Engineer: The target is a glycosyltransferase family 2 protein from a Verrucomicrobiota bacterium: MKVSVIIPVRDGARYIVSAIESVLGQTRPPAEVLVIDDGSRDGTKDIVSQLCACGVRLIRQRPAGAAAARNHGVKLARYDLFAFLDADDLWTSTKLEQQYAELRSDAALDMVFGHVRHFVSPDVEPTVRAKLRCPEESISGPHIGTMLIRREAFERVGSFETEWEIGEFLAWYARAQLLGLREKMLPAVLLERRLHTANQGILKRSERSAYVHILKKILDRRREDQLKLTLL

The starting nanobody, numbered sequentially along its chain: QVQLVESGGGLVQPRGSLRLSCAASGFTDGITYISWYRQAPGKEREMVSTIYLKFGVKNYSDSVKGRFTISRDNAKNTVYLHMNSLKPEDTAVYYCNAETKTESPWGQGTQVTVSS

Backbone model:
Amino acid sequence: MKVSVIIPVRDGARYIVSAIESVLGQTRPPAEVLVIDDGSRDGTKDIVSQLCACGVRLIRQRPAGAAAARNHGVKLARYDLFAFLDADDLWTSTKLEQQYAELRSDAALDMVFGHVRHFVSPDVEPTVRAKLRCPEESISGPHIGTMLIRREAFERVGSFETEWEIGEFLAWYARAQLLGLREKMLPAVLLERRLHTANQGILKRSERSAYVHILKKILDRRREDQLKLTLL
Amino acid sequence: QVQLVESGGGLVQPRGSLRLSCAASGFTDGITYISWYRQAPGKEREMVSTIYLKFGVKNYSDSVKGRFTISRDNAKNTVYLHMNSLKPEDTAVYYCNAETKTESPWGQGTQVTVSS
Repeated sequence: MKVSVIIPVRDGARYIVSAIESVLGQTRPPAEVLVIDDGSRDGTKDIVSQLCACGVRLIRQRPAGAAAARNHGVKLARYDLFAFLDADDLWTSTKLEQQYAELRSDAALDMVFGHVRHFVSPDVEPTVRAKLRCPEESISGPHIGTMLIRREAFERVGSFETEWEIGEFLAWYARAQLLGLREKMLPAVLLERRLHTANQGILKRSERSAYVHILKKILDRRREDQLKLTLL
Repeated sequence: QVQLVESGGGLVQPRGSLRLSCAASGFTDGITYISWYRQAPGKEREMVSTIYLKFGVKNYSDSVKGRFTISRDNAKNTVYLHMNSLKPEDTAVYYCNAETKTESPWGQGTQVTVSS
């Protein structure tokens, strides 16, 4: 089994190299790395092009958002397993090795997750750093950046919905749960999520009210589907 | 103790050249990248060039692209900024910054002055 890694990016020149290096530096490297450039206006294209000699594939698209970029990468992916990494985050060095071992030992397992640890990006200015709330403890909830999934299992769930401004993975994961995908959560930290000024506004403005709104829409849609199939 | 020491600044005429050096020492974590920044009087510090050490990826701001070259000495933790075709607008204090997983220390800076 071989892994295709999909990295959506828009205006990621500051962090994209470190993200790609964390993928290429895995103790069990992927078979391919697809960087889907969602219409970047900064130096992202020029920077990522220097990594094409290392086996990175750069694919450009018209701006359509992260969900669309991930779906585009899935369509172009050649191999048996999918993994996703946001352009501003990092994988821990043994992520793919640990998750591959789980999938190899259990053919009934569809996808594997791990823990997330947050860190404040070292380039954040001290005054801004003091305002960022960085959890010390790792987080064990499912996150797209920790997922390693079989191609056939992903295809059963289907593509990410592009109508969500945020929470597209939450919506996808909820659908996976409804379909009964078999999952495992490893206790190890597999993703280090970068906190920086560019992603701070999403957390401040939308974290609670938008999350509740998205969750309500998902639950309402599911009640309608369940009522059609399982009433009585 | 982690240290970054810049050297090579000075006064130069327009269209002249300088080479800045950044010597890194005391790092116990692997250095991911080394950057040059500059700060002109009354302006914010801005990125000039970055070199990522693992695969040798290099980045340049638009204002220096084609004129400046970043490089490193693999035998030493030393990074160079080769500055050519200097302009009065390049006058600034130049700072070296290194990033590891956990920290992003700065040097004390070296003055570059391009006469007008």

Analyst: All structures and outcomes here are predicted, not measured.

Engineer: The binder's CDR2 residue Tyr52 rests against target Val17. If we introduce Tyr52→Trp, should we expect an improvement?

Analyst: Yes, an improvement is expected, and this mutant becomes the running best. Trp52 keeps Val17 and also reaches target Ile47. Its larger ring probably covers more of these hydrophobic helix residues.

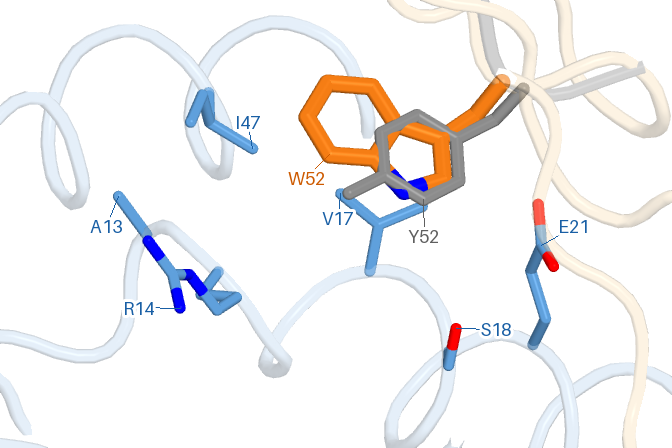
Tyr52→Trp near target Val17 and Ile47, with the old side chain gray, the new one orange and target residues blue. Throughout, dashed lines are the polar contacts of just the one model drawn; the text goes by what most predictions agree on, which may be fewer bonds.

Engineer: Thr102, in the binder's CDR3, grazes target Pro122. What is the predicted consequence of Thr102→Asp?

Analyst: Decline. Asp102 still only grazes Pro122, while binder Glu99 loses a salt bridge to target Arg194. Extra negative charge may unsettle a loop already close to target Asp123. We keep Thr102.

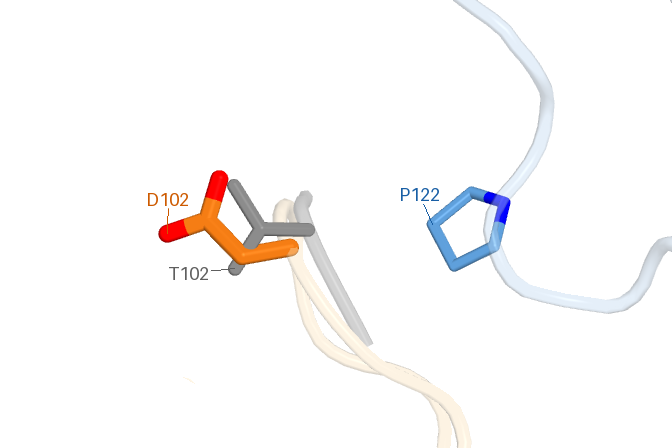
Thr102→Asp beside target Pro122.

Engineer: The binder's CDR1 residue Thr32 has no stable target contact. Does Thr32→Arg raise, lower or preserve predicted binding?

Analyst: It preserves it. Arg32 brushes target Ser18, Glu21 and Leu90, apparently too lightly to matter, and is not carried forward.

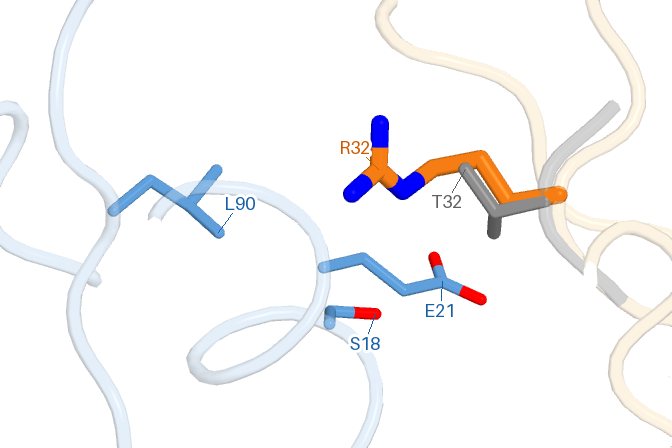
Thr32→Arg with target Ser18, Glu21 and Leu90.

Engineer: Binder Asn59, in CDR2, lies against target Ile47. Does Asn59→Ala outperform the running best?

Analyst: No, they are predicted to perform alike. Alanine still contacts Ile47, suggesting that the amide adds little. Asn59 stays.

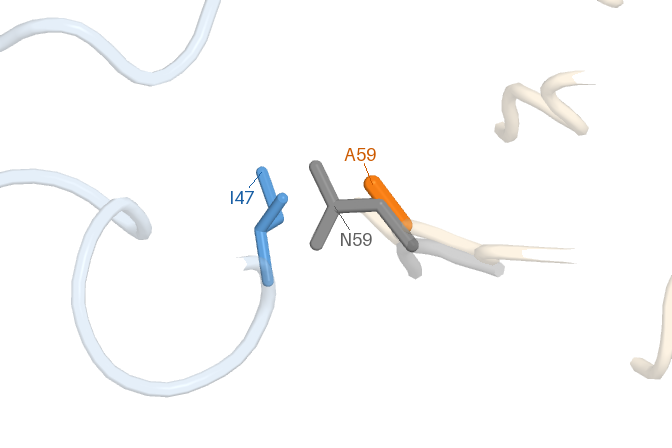
Asn59→Ala beside target Ile47.

Engineer: Phe55, in the binder's CDR2, sits against target Glu21, Leu24, Leu51 and Cys54. Is my colleague right that Phe55→Asp binds more poorly than the running best?

Analyst: Yes, far more poorly in the prediction, which finds no reliable placement for this mutant. A carboxylate is probably costly to bury among leucines, especially beside acidic Glu21. We discard it.

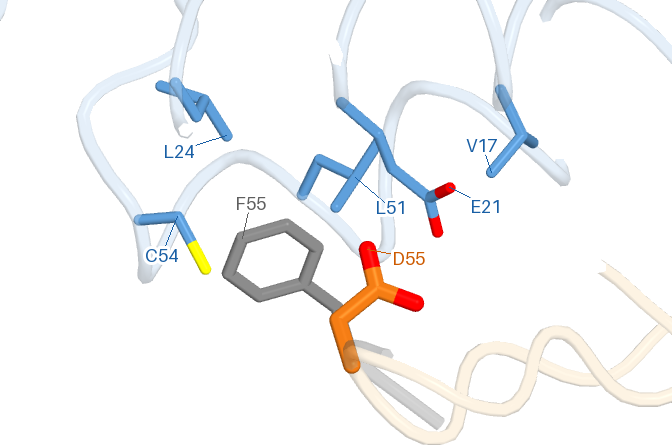
Phe55→Asp, overlaid on the earlier design's pose, with target Glu21, Leu24, Leu51 and Cys54.

Engineer: Tell me whether Phe55→Leu, replacing that same ring, affects binding.

Analyst: It seems to: predicted binding improves, giving a new running best. Leu55 retains target Glu21 and Leu51 but gives up Leu24 and Cys54, while binder Tyr37 gains a hydrogen bond to target Arg14. The site appears to need hydrophobicity, and a smaller side chain may let the binder settle more comfortably.

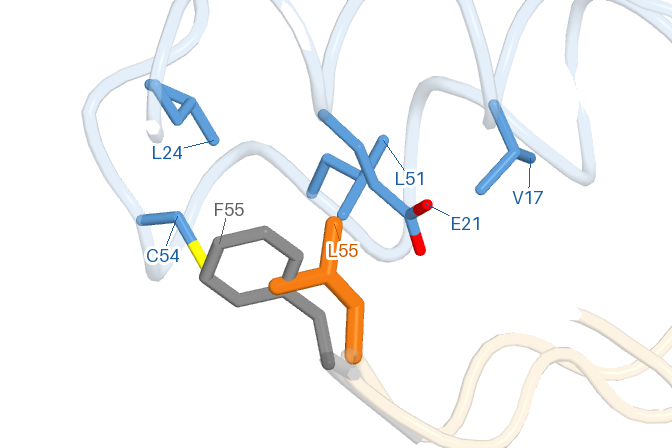
Phe55→Leu among target Glu21, Leu24, Leu51 and Cys54.

Engineer: Binder Tyr33, in CDR1, skims target Asp123, and binder Lys58, in CDR2, makes a backbone hydrogen bond to target Gln50. Should we expect Tyr33→Asp/Lys58→Thr to help?

Analyst: Yes, improvement is expected, and both substitutions join the running best. Asp33 has no persistent target contact, and Thr58 keeps the backbone bond. These contacts don't explain the gain, and neither substitution can take sole credit.

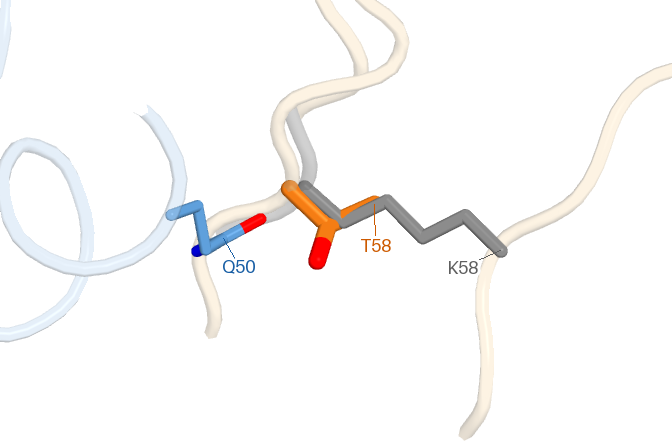
Lys58→Thr beside target Gln50.

Engineer: Binder Val57 nestles against target Val17, Ile47 and Leu51, Thr58 bonds to Gln50, and Asn59 touches Ile47. How would you sum up Val57→Lys/Thr58→Asn/Asn59→Pro?

Analyst: A steep predicted decline, with no dependable docking arrangement, so none is kept. Lysine would bring charge into a hydrophobic patch, and proline could distort the backbone next to the Gln50 bond. Either is plausible, but the substitutions aren't separated here.

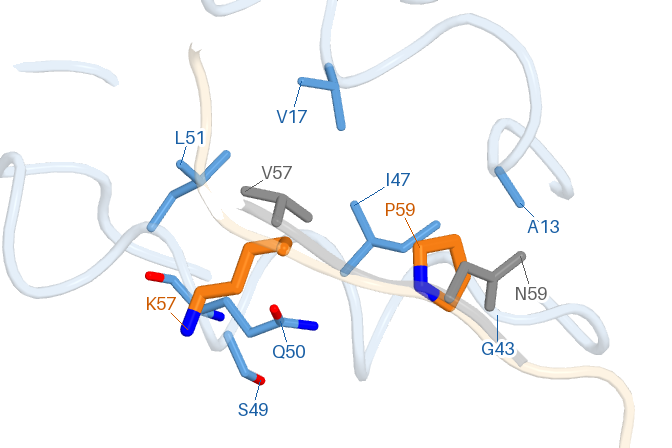
Val57→Lys and Asn59→Pro, overlaid on the earlier design's pose, with target Val17, Ile47, Gln50 and Leu51.

Engineer: In the binder's CDR2, Lys54 lightly touches target Glu21, and Asn59 contacts target Ile47. Does Lys54→Asn/Asn59→Ile raise, lower or preserve predicted binding?

Analyst: It lowers it greatly, and we drop both. Asn54 lies against Glu21 and hydrogen-bonds to it, Ile59 keeps Ile47, and binder Lys101 comes near the similarly charged target Arg117. That repulsion, or losing a positive charge near Glu21, may contribute, but the contacts hardly account for so large a fall.

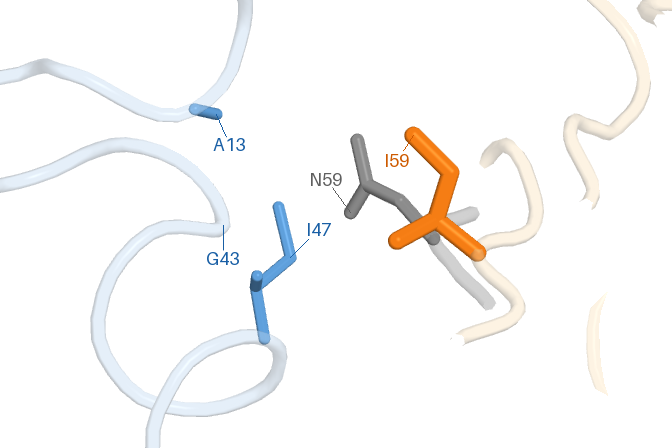
Asn59→Ile with target Ala13, Gly43 and Ile47.

Engineer: The binder's CDR1 residue Thr28 has no lasting target contact. In CDR3, Glu99 touches target Pro122 and sits near the like charge of Asp123, while Lys101 forms a salt bridge with target Glu192. Does Thr28→Ile/Glu99→Arg/Lys101→Arg outperform the running best?

Analyst: Yes, it is predicted to, and all three are carried forward. Arg99 lies against Asp123 and forms a salt bridge with it. It also hydrogen-bonds to the backbone of target Arg14, despite their shared charge. Arg101 keeps the Glu192 bridge, and Ile28 makes no steady contact. Turning repulsion into attraction at Asp123 is a likely reason, though no mutant isolates it.

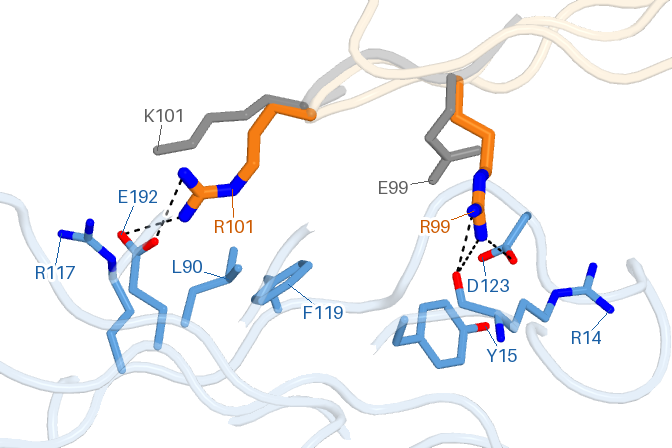
Glu99→Arg and Lys101→Arg with target Arg14, Asp123 and Glu192.

Engineer: Binder Asn59 meets target Ile47, Thr100 in CDR3 grazes target Pro122, and Arg101 pairs with target Glu192. My colleague expects Asn59→Leu/Thr100→Tyr/Arg101→Asn to bind more poorly. Do you agree?

Analyst: Yes, the prediction agrees, so the running best stands. Leu59 adds target Gly43 to its Ile47 contact, and binder Lys54 settles against target Glu21. Tyr100 and Asn101, however, only skim Pro122, and the Glu192 salt bridge is gone. That loss may outweigh the added packing.

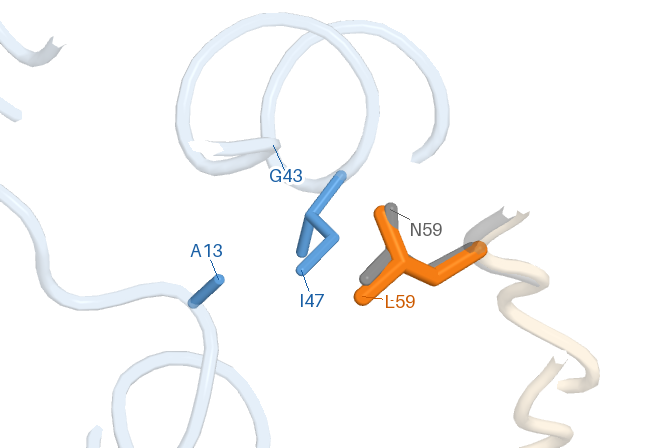
Asn59→Leu with target Ala13, Gly43 and Ile47.

Engineer: Binder Thr58 holds target Gln50 through a backbone hydrogen bond. Does Thr58→Ser affect binding?

Analyst: It doesn't appear to in the prediction. Serine keeps the bond, as lysine and threonine do, which fits an interaction that depends little on the side chain. Thr58 stays.

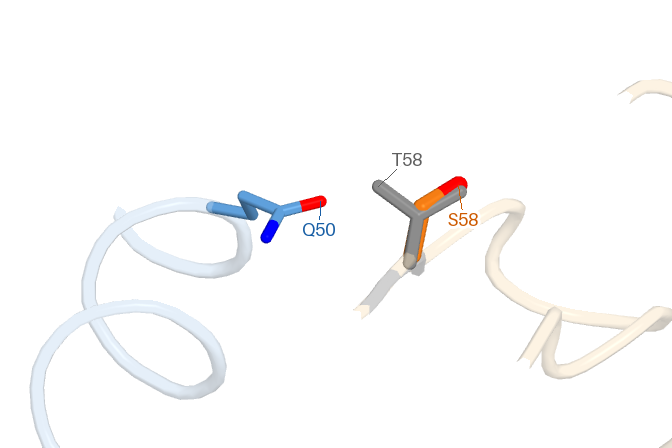
Thr58→Ser beside target Gln50.

Engineer: Binder Val57 now contacts target Val17, Ile47, Gln50 and Leu51, with Asn59 against Ile47 and Arg101 bridging to Glu192. Should we expect Val57→Leu/Asn59→Leu/Arg101→Met to improve the binder?

Analyst: No, expect a decline, and none is adopted. Leu57 keeps only Val17 and Leu51, and binder Leu55 loses its own Leu51 contact. Leu59 touches target Gly43 and Ile47, binder Lys54 meets target Glu21, and Met101 rests on target Leu90 with no salt bridge. Poorer fit at position 57 and the missing charge pair could both contribute.

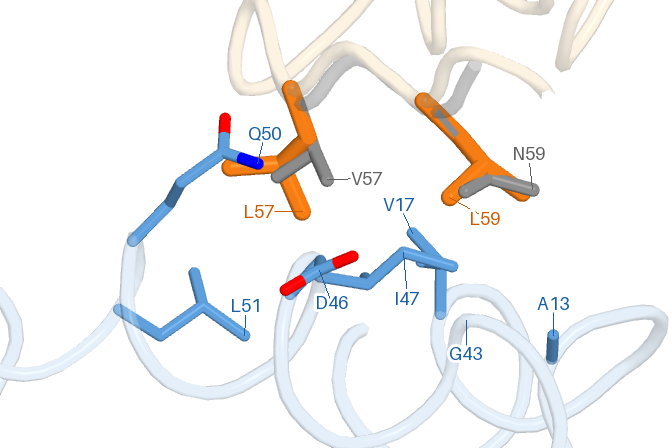
Val57→Leu and Asn59→Leu with target Val17, Gly43, Ile47, Gln50 and Leu51.

Engineer: Binder Val57 has those same contacts, Thr58 bonds to target Gln50, and Thr102 brushes target Pro122. Briefly, what is the consequence of Val57→His/Thr58→Ser/Thr102→Phe?

Analyst: A large predicted decline, with no trustworthy binding pose, so we leave it aside. Ser58 is tolerated alone, which points toward the other substitutions. A bulky, polar histidine may fit poorly in valine's hydrophobic niche, though Phe102 can't be excluded.

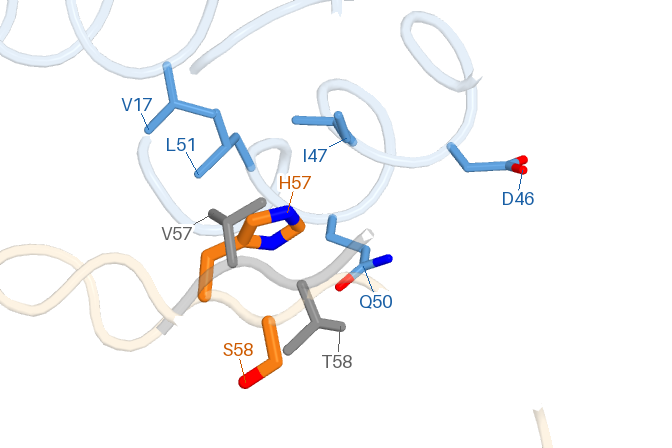
Val57→His and Thr58→Ser, overlaid on the earlier design's pose, with target Val17, Ile47, Gln50 and Leu51.

Engineer: Which design comes out best overall?

Analyst: The one carrying Thr28→Ile/Tyr33→Asp/Tyr52→Trp/Phe55→Leu/Lys58→Thr/Glu99→Arg/Lys101→Arg. It is predicted to bind far better than the start, with a confidently modelled interface. Its sequence is: QVQLVESGGGLVQPRGSLRLSCAASGFIDGITDISWYRQAPGKEREMVSTIWLKLGVTNYSDSVKGRFTISRDNAKNTVYLHMNSLKPEDTAVYYCNARTRTESPWGQGTQVTVSS

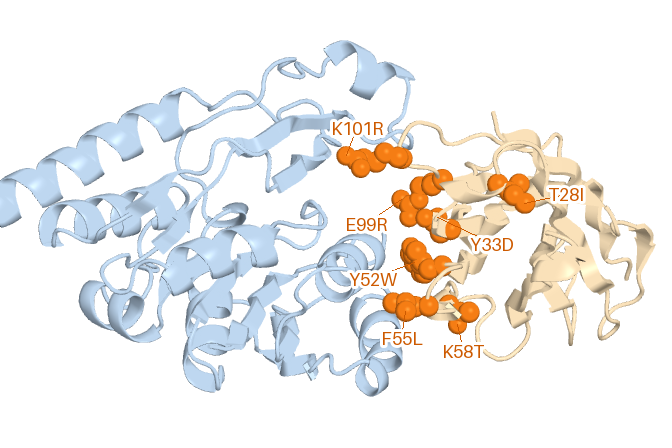
The whole final complex, with the target pale blue, the binder pale orange and side chains that differ from the start as orange spheres.

Engineer: What does this target want from a binder?

Analyst: The predictions favor a hydrophobic CDR2 against the target helices bearing Val17, Ile47 and Leu51: a large aromatic Trp52, an aliphatic Leu55 and a compact Val57. Binder position 58 holds target Gln50 through its backbone and accepts threonine or serine. Position 59 does equally well with asparagine or alanine against target Ile47.

Around that patch, they favor positive binder residues facing target acids: framework Lys65 with Asp46, and CDR3 Arg99 with Asp123 and Arg101 with Glu192. Binder Ser104 adds contact with target Pro122 and Asp123.

The clearest things to avoid are aspartate at binder position 55 and, less severely, at 102. Mutants that replace Val57, put proline, isoleucine or leucine at 59, or remove the positive charge at 101 are also predicted to bind worse, though each carries other substitutions that may share the blame.